The binder covers a surface of the Holliday junction resolvase RecU where strands carrying aromatic and aliphatic side chains lie between loops and the side of a helix. The starting design is a 72-residue minibinder that meets this surface with three helices.

Target sequence: MKNNKIIGNEFEKEFALYLQERGMFVYNLPNKYTGQPFDIIAVKNNVFYAFECKHCNNNYFRLNRVEDNQIQVLRKLNKASTSNYYFVFKFDDCIRFCHVDYIENCIKISRKNIKKEELKEIEVLLNEIKALEMIL

Starting binder sequence: DSLKEEAARLWREIQKIPDNEDWVDVFIELPEIIRELANSPDSDLSDEENFLKALQEVLKKKKKKKKKKKKK

Every structure and every effect on binding described here comes from computational prediction, and none has been measured. Each candidate makes substitutions in the working design, the best binder so far, and is compared with it.

The first candidate is W11L/F27G. W11, in the binder's first helix, lies against target Y27, L29, P30 and I41. F27, in the second, sits among target P37, F38, I41, F48, A50, L77 and Y85. The pair is predicted to diminish binding greatly, and no reliable complex emerges. Shrinking both aromatic side chains probably leaves hydrophobic surface uncovered, though their separate costs are unknown.

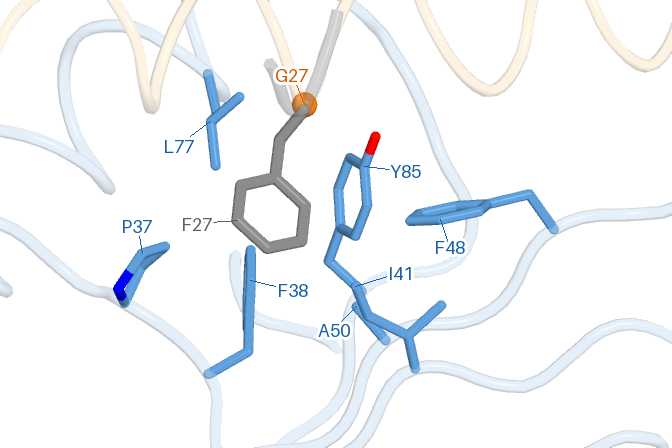
F27G among target P37, F38, F48 and Y85, with the old side chain in gray, the new residue in orange and target residues in blue. The close-ups each come from a single predicted structure, whose polar contacts are dashed; the text follows the consensus of the predictions, so the two can differ.

In A38H/D47H/F51D, the outgoing A38 touches target N46. On the third helix, D47 hydrogen-bonds to the backbone of target N45 and N46, and F51 rests on target F25, Y27 and I41. The combination is computed to be strongly unfavorable, leaving the binder's placement uncertain. One plausible cause is the cost of stripping water from an aspartate on a hydrophobic patch.

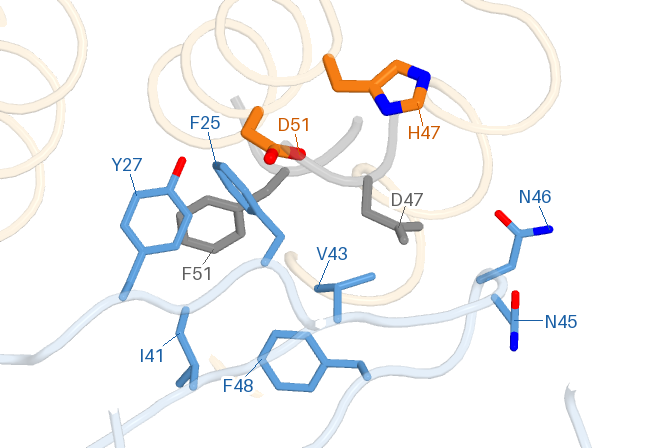
F51D and D47H beside target F25, I41, N45 and N46.

F27K/L30K/E48D alters the ring next to target P37 and F38, a leucine on target F48 and a glutamate on target F25. Predicted binding diminishes sharply, with no dependable docking. The charged lysines are probably poor replacements for nonpolar side chains in this aromatic neighborhood.

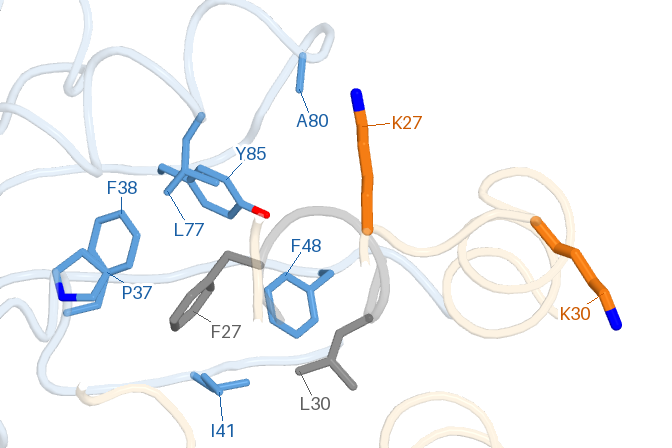
F27K and L30K laid onto the earlier design's pose, near target P37, F38, F48 and Y85.

D47L/E48P changes neighbors in the third helix. Besides its hydrogen bonds, D47 touches target V43 and K44, while E48 lies on target F25. This candidate is computed to be unfavorable. P48 still meets target F25, but L47 keeps only target V43, and binder W23 loses its hydrogen bond to the backbone of target T34. Leucine's side chain cannot hydrogen-bond to the target's N45–N46 loop, which may explain the decline, although proline could also disturb the helix.

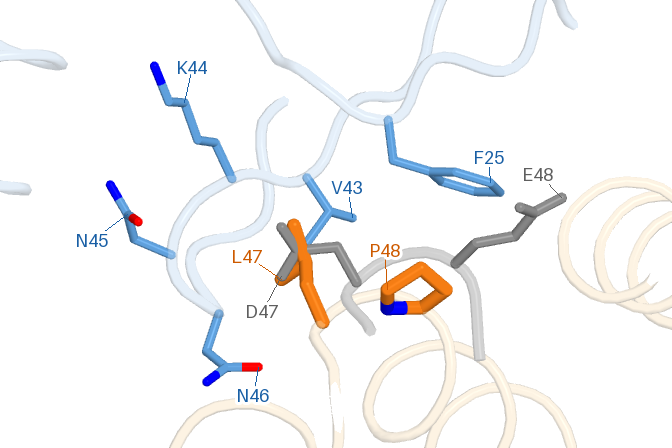
D47L and E48P with target F25, V43, K44, N45 and N46.

D47G/F51P replaces the same loop-binding aspartate along with the ring on target F25, Y27 and I41. It is predicted to diminish binding severely, and the complex cannot be modelled with confidence. Glycine and proline both tend to destabilize helices, so the damage may extend beyond the missing side chains.

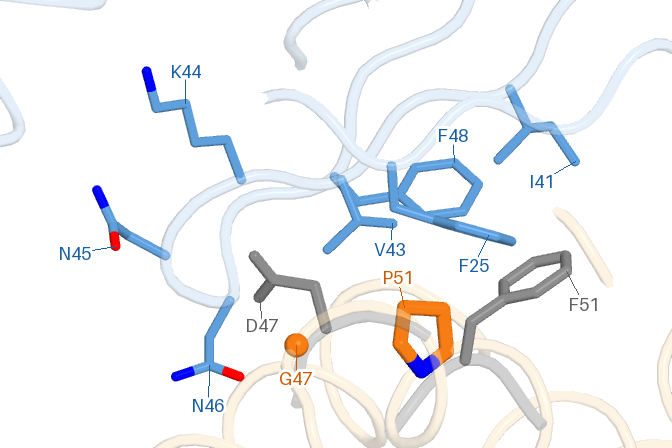
F51P and D47G overlaid on the earlier design's pose, by target F25, I41, V43 and N46.

Next comes P31A/A38G/F51L, where P31 touches target F48, A38 touches target N46, and F51 covers the patch around target I41. The computed effect is strongly unfavorable, with no trustworthy bound arrangement. Trimming all three side chains may remove too much packing, but none can be blamed individually.

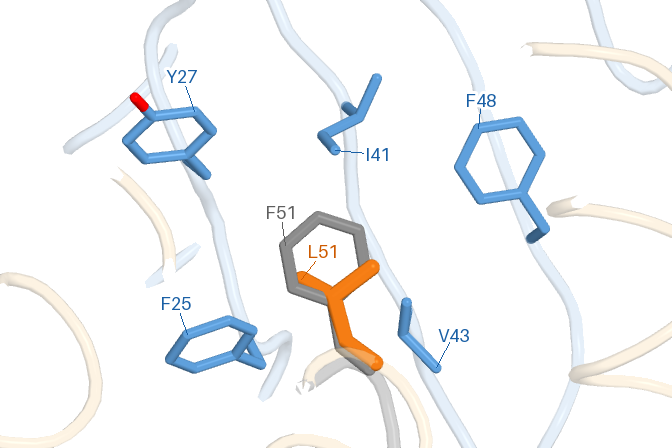
F51L facing target F25, Y27, I41, V43 and F48.

W23R/I34V lies on the second helix. W23 contacts target Y33, G35, Q36, P37 and V73 and bonds to the T34 backbone, while I34 touches target N46 and F48. The pair is predicted to boost binding and becomes the working design. R23 lies against target Y33 and shares a backbone hydrogen bond with it, and V34 keeps target N46. Binder D25 gains a salt bridge to target K76, which binder I28 now also touches, while binder F27 leaves target F48 and A50. The benefit may come from the helix settling differently, and neither substitution can take sole credit.

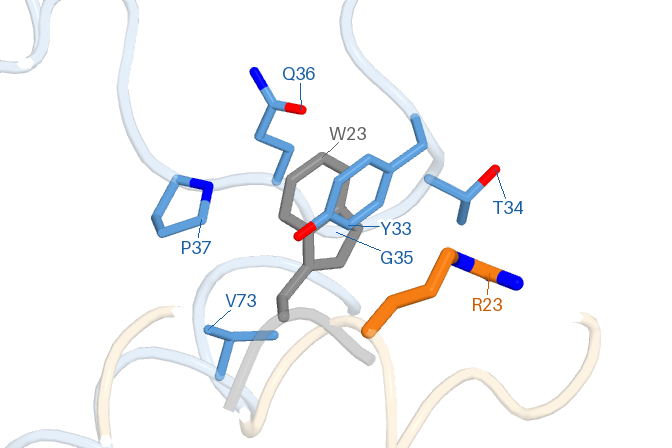
W23R alongside target Y33, T34, Q36, P37 and V73.

From this new base, F27Y/L30V adds a hydroxyl to the ring now touching target L29, Q36, P37, F38 and I41, and shortens the leucine on target F48. The result is computed to be unfavorable. Y27 contacts target P37, F38 and Y85, and V30 still reaches target F48. Binder K4 gains contacts with target F25 and V26, but binder I28 loses target A80. The hydroxyl may fit poorly, or valine may suit the helix less well than leucine.

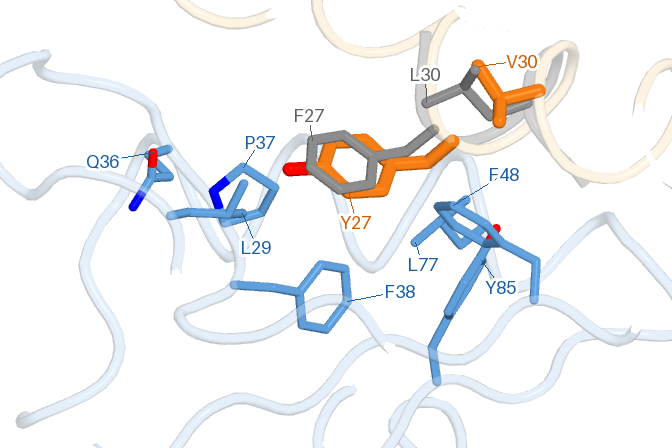
F27Y and L30V near target P37, F38, F48 and Y85.

I28Y/E48Y puts tyrosines where I28 meets target K76 and A80 and where E48 meets target F25. It is predicted to diminish binding greatly and yields no reliable complex. Crowding against the target helix is one possible reason.

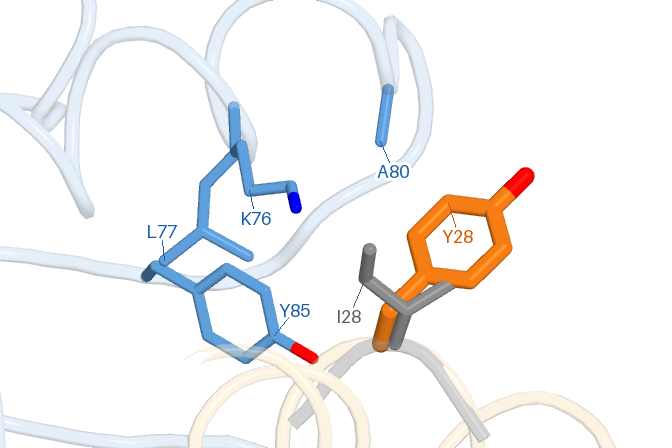
I28Y next to target K76, L77, A80 and Y85.

K4T/F27D/F51Y changes a lysine that only grazes target Q20, V26 and Y27, the ring beside target P37 and F38, and the ring spanning target F25, Y27, I41, V43 and F48. The set is computed to be highly unfavorable, and its binding mode is unresolved. Burying aspartate at binder position 27 is a likely liability.

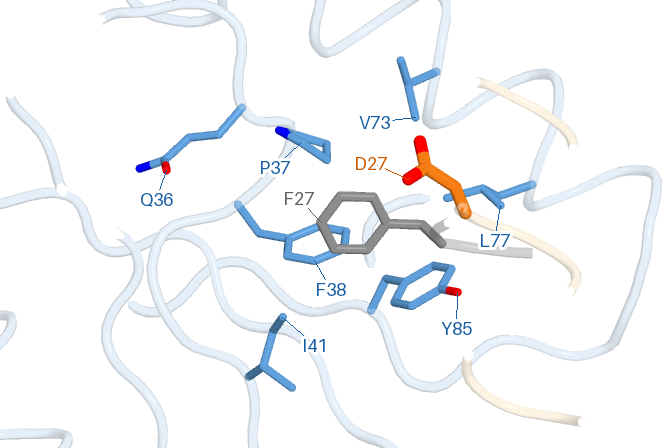
F27D surrounded by target P37, F38, I41, L77 and Y85.

In A8S/F27L/P31R, the original A8 shares a backbone hydrogen bond with target Y27, F27 occupies the hollow by target P37 and F38, and P31 rests on target F48. Binding is predicted to diminish steeply, with no convincing placement. Leucine may fill the hollow less well than a flat ring, and arginine may be too large for the proline's site.

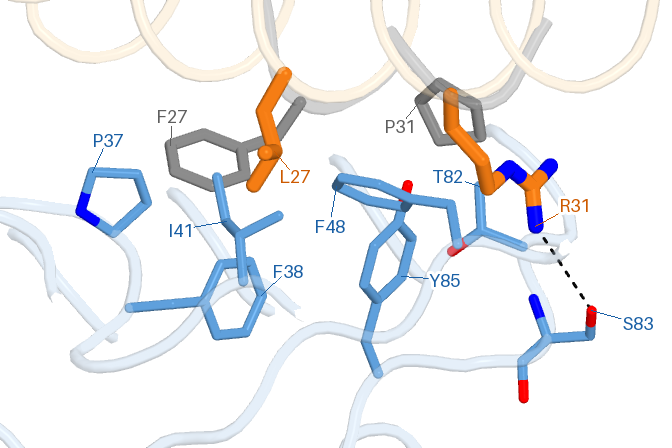
F27L and P31R with target P37, F38, F48 and Y85.

Q15S/I28L/S43N involves a glutamine bonded to the backbone of target N31, the isoleucine on target K76 and A80, and a loop serine with no persistent partner. It is computed to be strongly unfavorable. S15 now touches target Y33 without the hydrogen bond, L28 shifts to target L77, and N43 has no steady partner either. Serine is probably too short to reach the backbone, though these modest changes do not fully explain so large a decline.

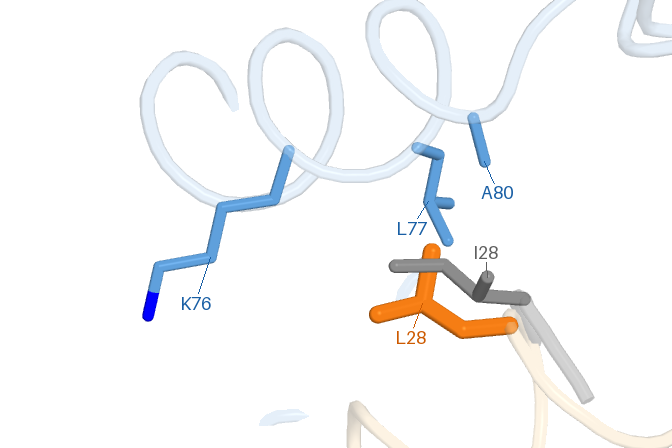
I28L against target K76, L77 and A80.

D25E/P31I lengthens the acid paired with target K76 and replaces the proline on target F48. Predicted binding diminishes greatly, and no dependable pose remains. Since glutamate keeps the charge, suspicion leans toward losing a proline that may shape the second helix, but the two effects are not separated.

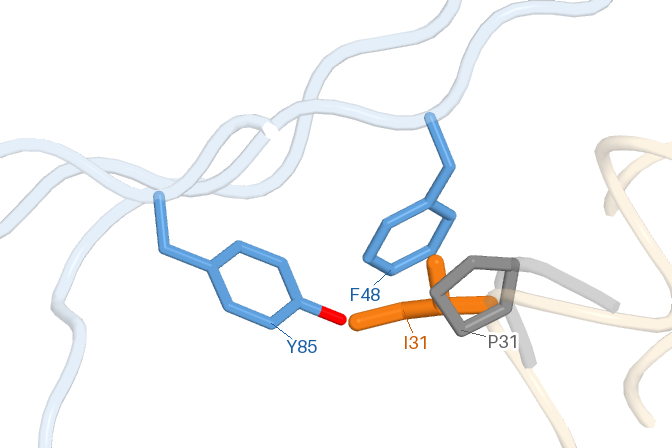
P31I placed on the earlier design's pose, beside target F48 and Y85.

V24L/L30Q/E48P alters residues that touch target V73, F48 and F25, respectively. The computed outcome is very unfavorable, without a well-defined complex. An earlier candidate containing E48P still docked, so extra bulk at position 24 or polarity at position 30 may contribute.

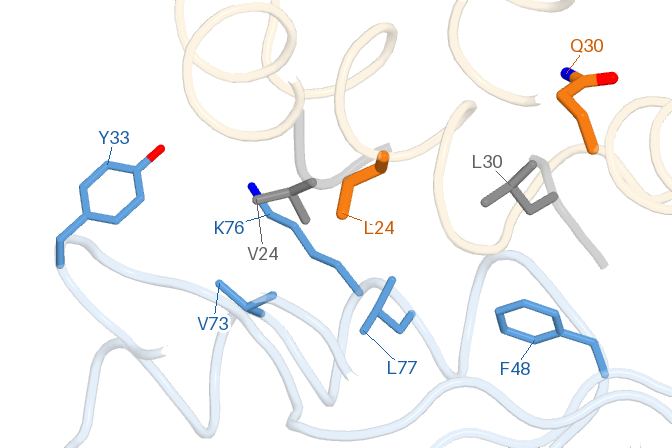
V24L and L30Q near target F48, V73, K76 and L77.

V24I/F27V/P31R changes the valine on target V73, the ring by target P37 and F38, and the proline on target F48. It is predicted to diminish binding sharply, leaving the interface undefined. Valine probably underfills the ring's space, and P31R is again a possible contributor.

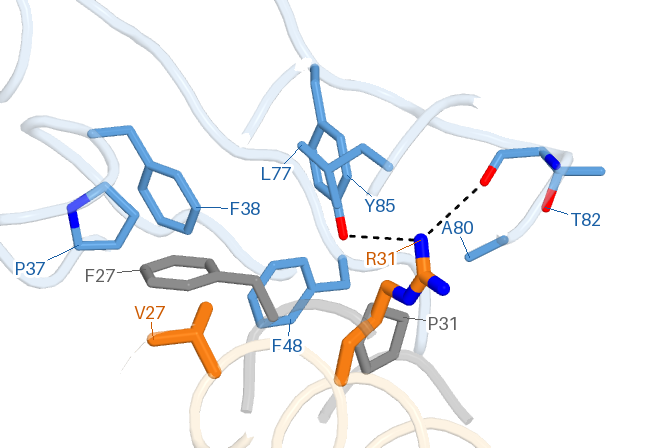
F27V and P31R among target P37, F38, F48 and Y85.

In A7W/R23L, the outgoing alanine touches target Y27 and the arginine engages target Y33. The pair is computed to be strongly unfavorable. Both new residues keep those partners, but the backbone hydrogen bond with target Y33 disappears, binder V34 loses target N46, and binder F51 loses target F25. The bulky tryptophan may lever the binder away from the strands, and leucine may suit the loop less well.

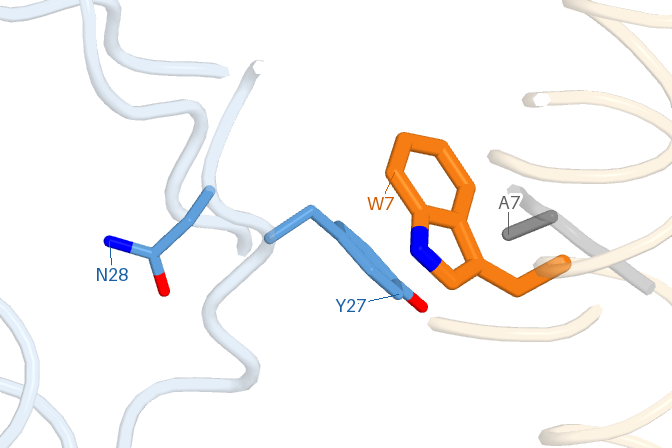
A7W beside target Y27 and N28.

A7L/V24A/F51L enlarges the alanine on target Y27, trims the valine on target V73, and replaces the ring over target F25, Y27, I41, V43 and F48. It is predicted to boost binding and is carried forward. L7 reaches both target F25 and Y27, A24 touches target V73 and K76, and L51 keeps all the ring's partners except target Y27. Binder Q15 and R23 gain hydrogen bonds to the backbones of target P30 and T34, respectively, while binder W11 gives up target Y27 and I41. F51L also appeared in a strongly unfavorable candidate, so its context seems to matter: here L7 may cover what the smaller L51 leaves open.

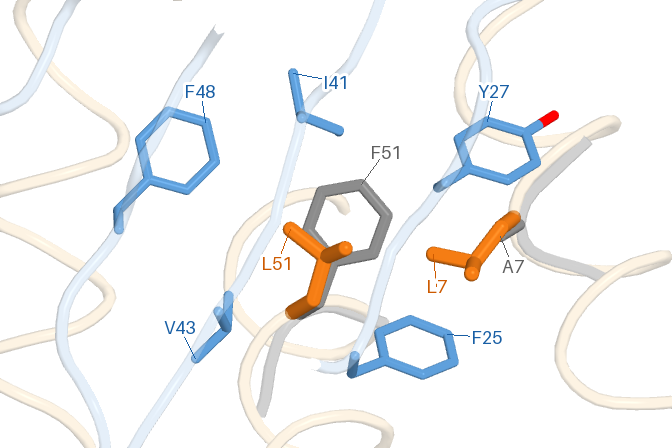
F51L and A7L over target F25, Y27, I41, V43 and F48.

The best design overall therefore carries A7L/W23R/V24A/I34V/F51L. Together these substitutions are predicted to boost binding greatly over the start, and the interface is modelled with confidence.

Final binder sequence: DSLKEELARLWREIQKIPDNEDRADVFIELPEIVRELANSPDSDLSDEENLLKALQEVLKKKKKKKKKKKKK

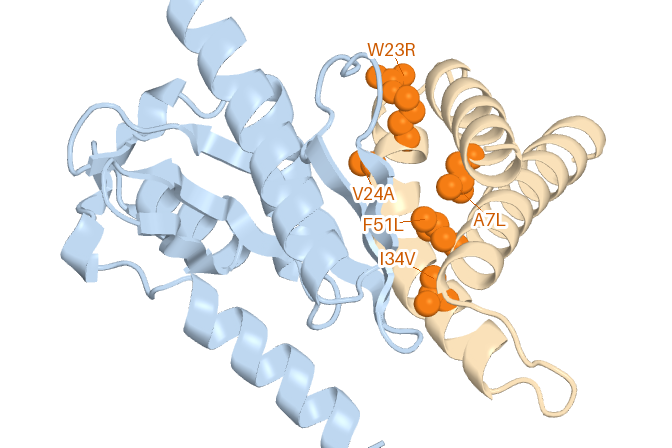
The final complex, with the target in pale blue, the binder in pale orange and side chains that differ from the start as orange spheres.

The predictions favor a binder with a closely fitted hydrophobic center and polar contacts around it. Phenylalanine is preferred at binder position 27, against target P37, F38 and Y85, with L30 and P31 on target F48. Every candidate replacing one of these is computed to be unfavorable, though always alongside other substitutions. Leucines at binder positions 7 and 51 suit the strands around target F25, W11 covers target L29 and P30, and a small residue at 24 fits with I28 against the target helix.

At the rim, the predictions favor binder Q15, R23 and D47 for hydrogen bonds to the backbone of the target's loops, and D25 opposite target K76. They argue against charges in the hydrophobic center, a smaller side chain at position 27, large aromatics at 7 or 28, and new glycines or prolines in the third helix.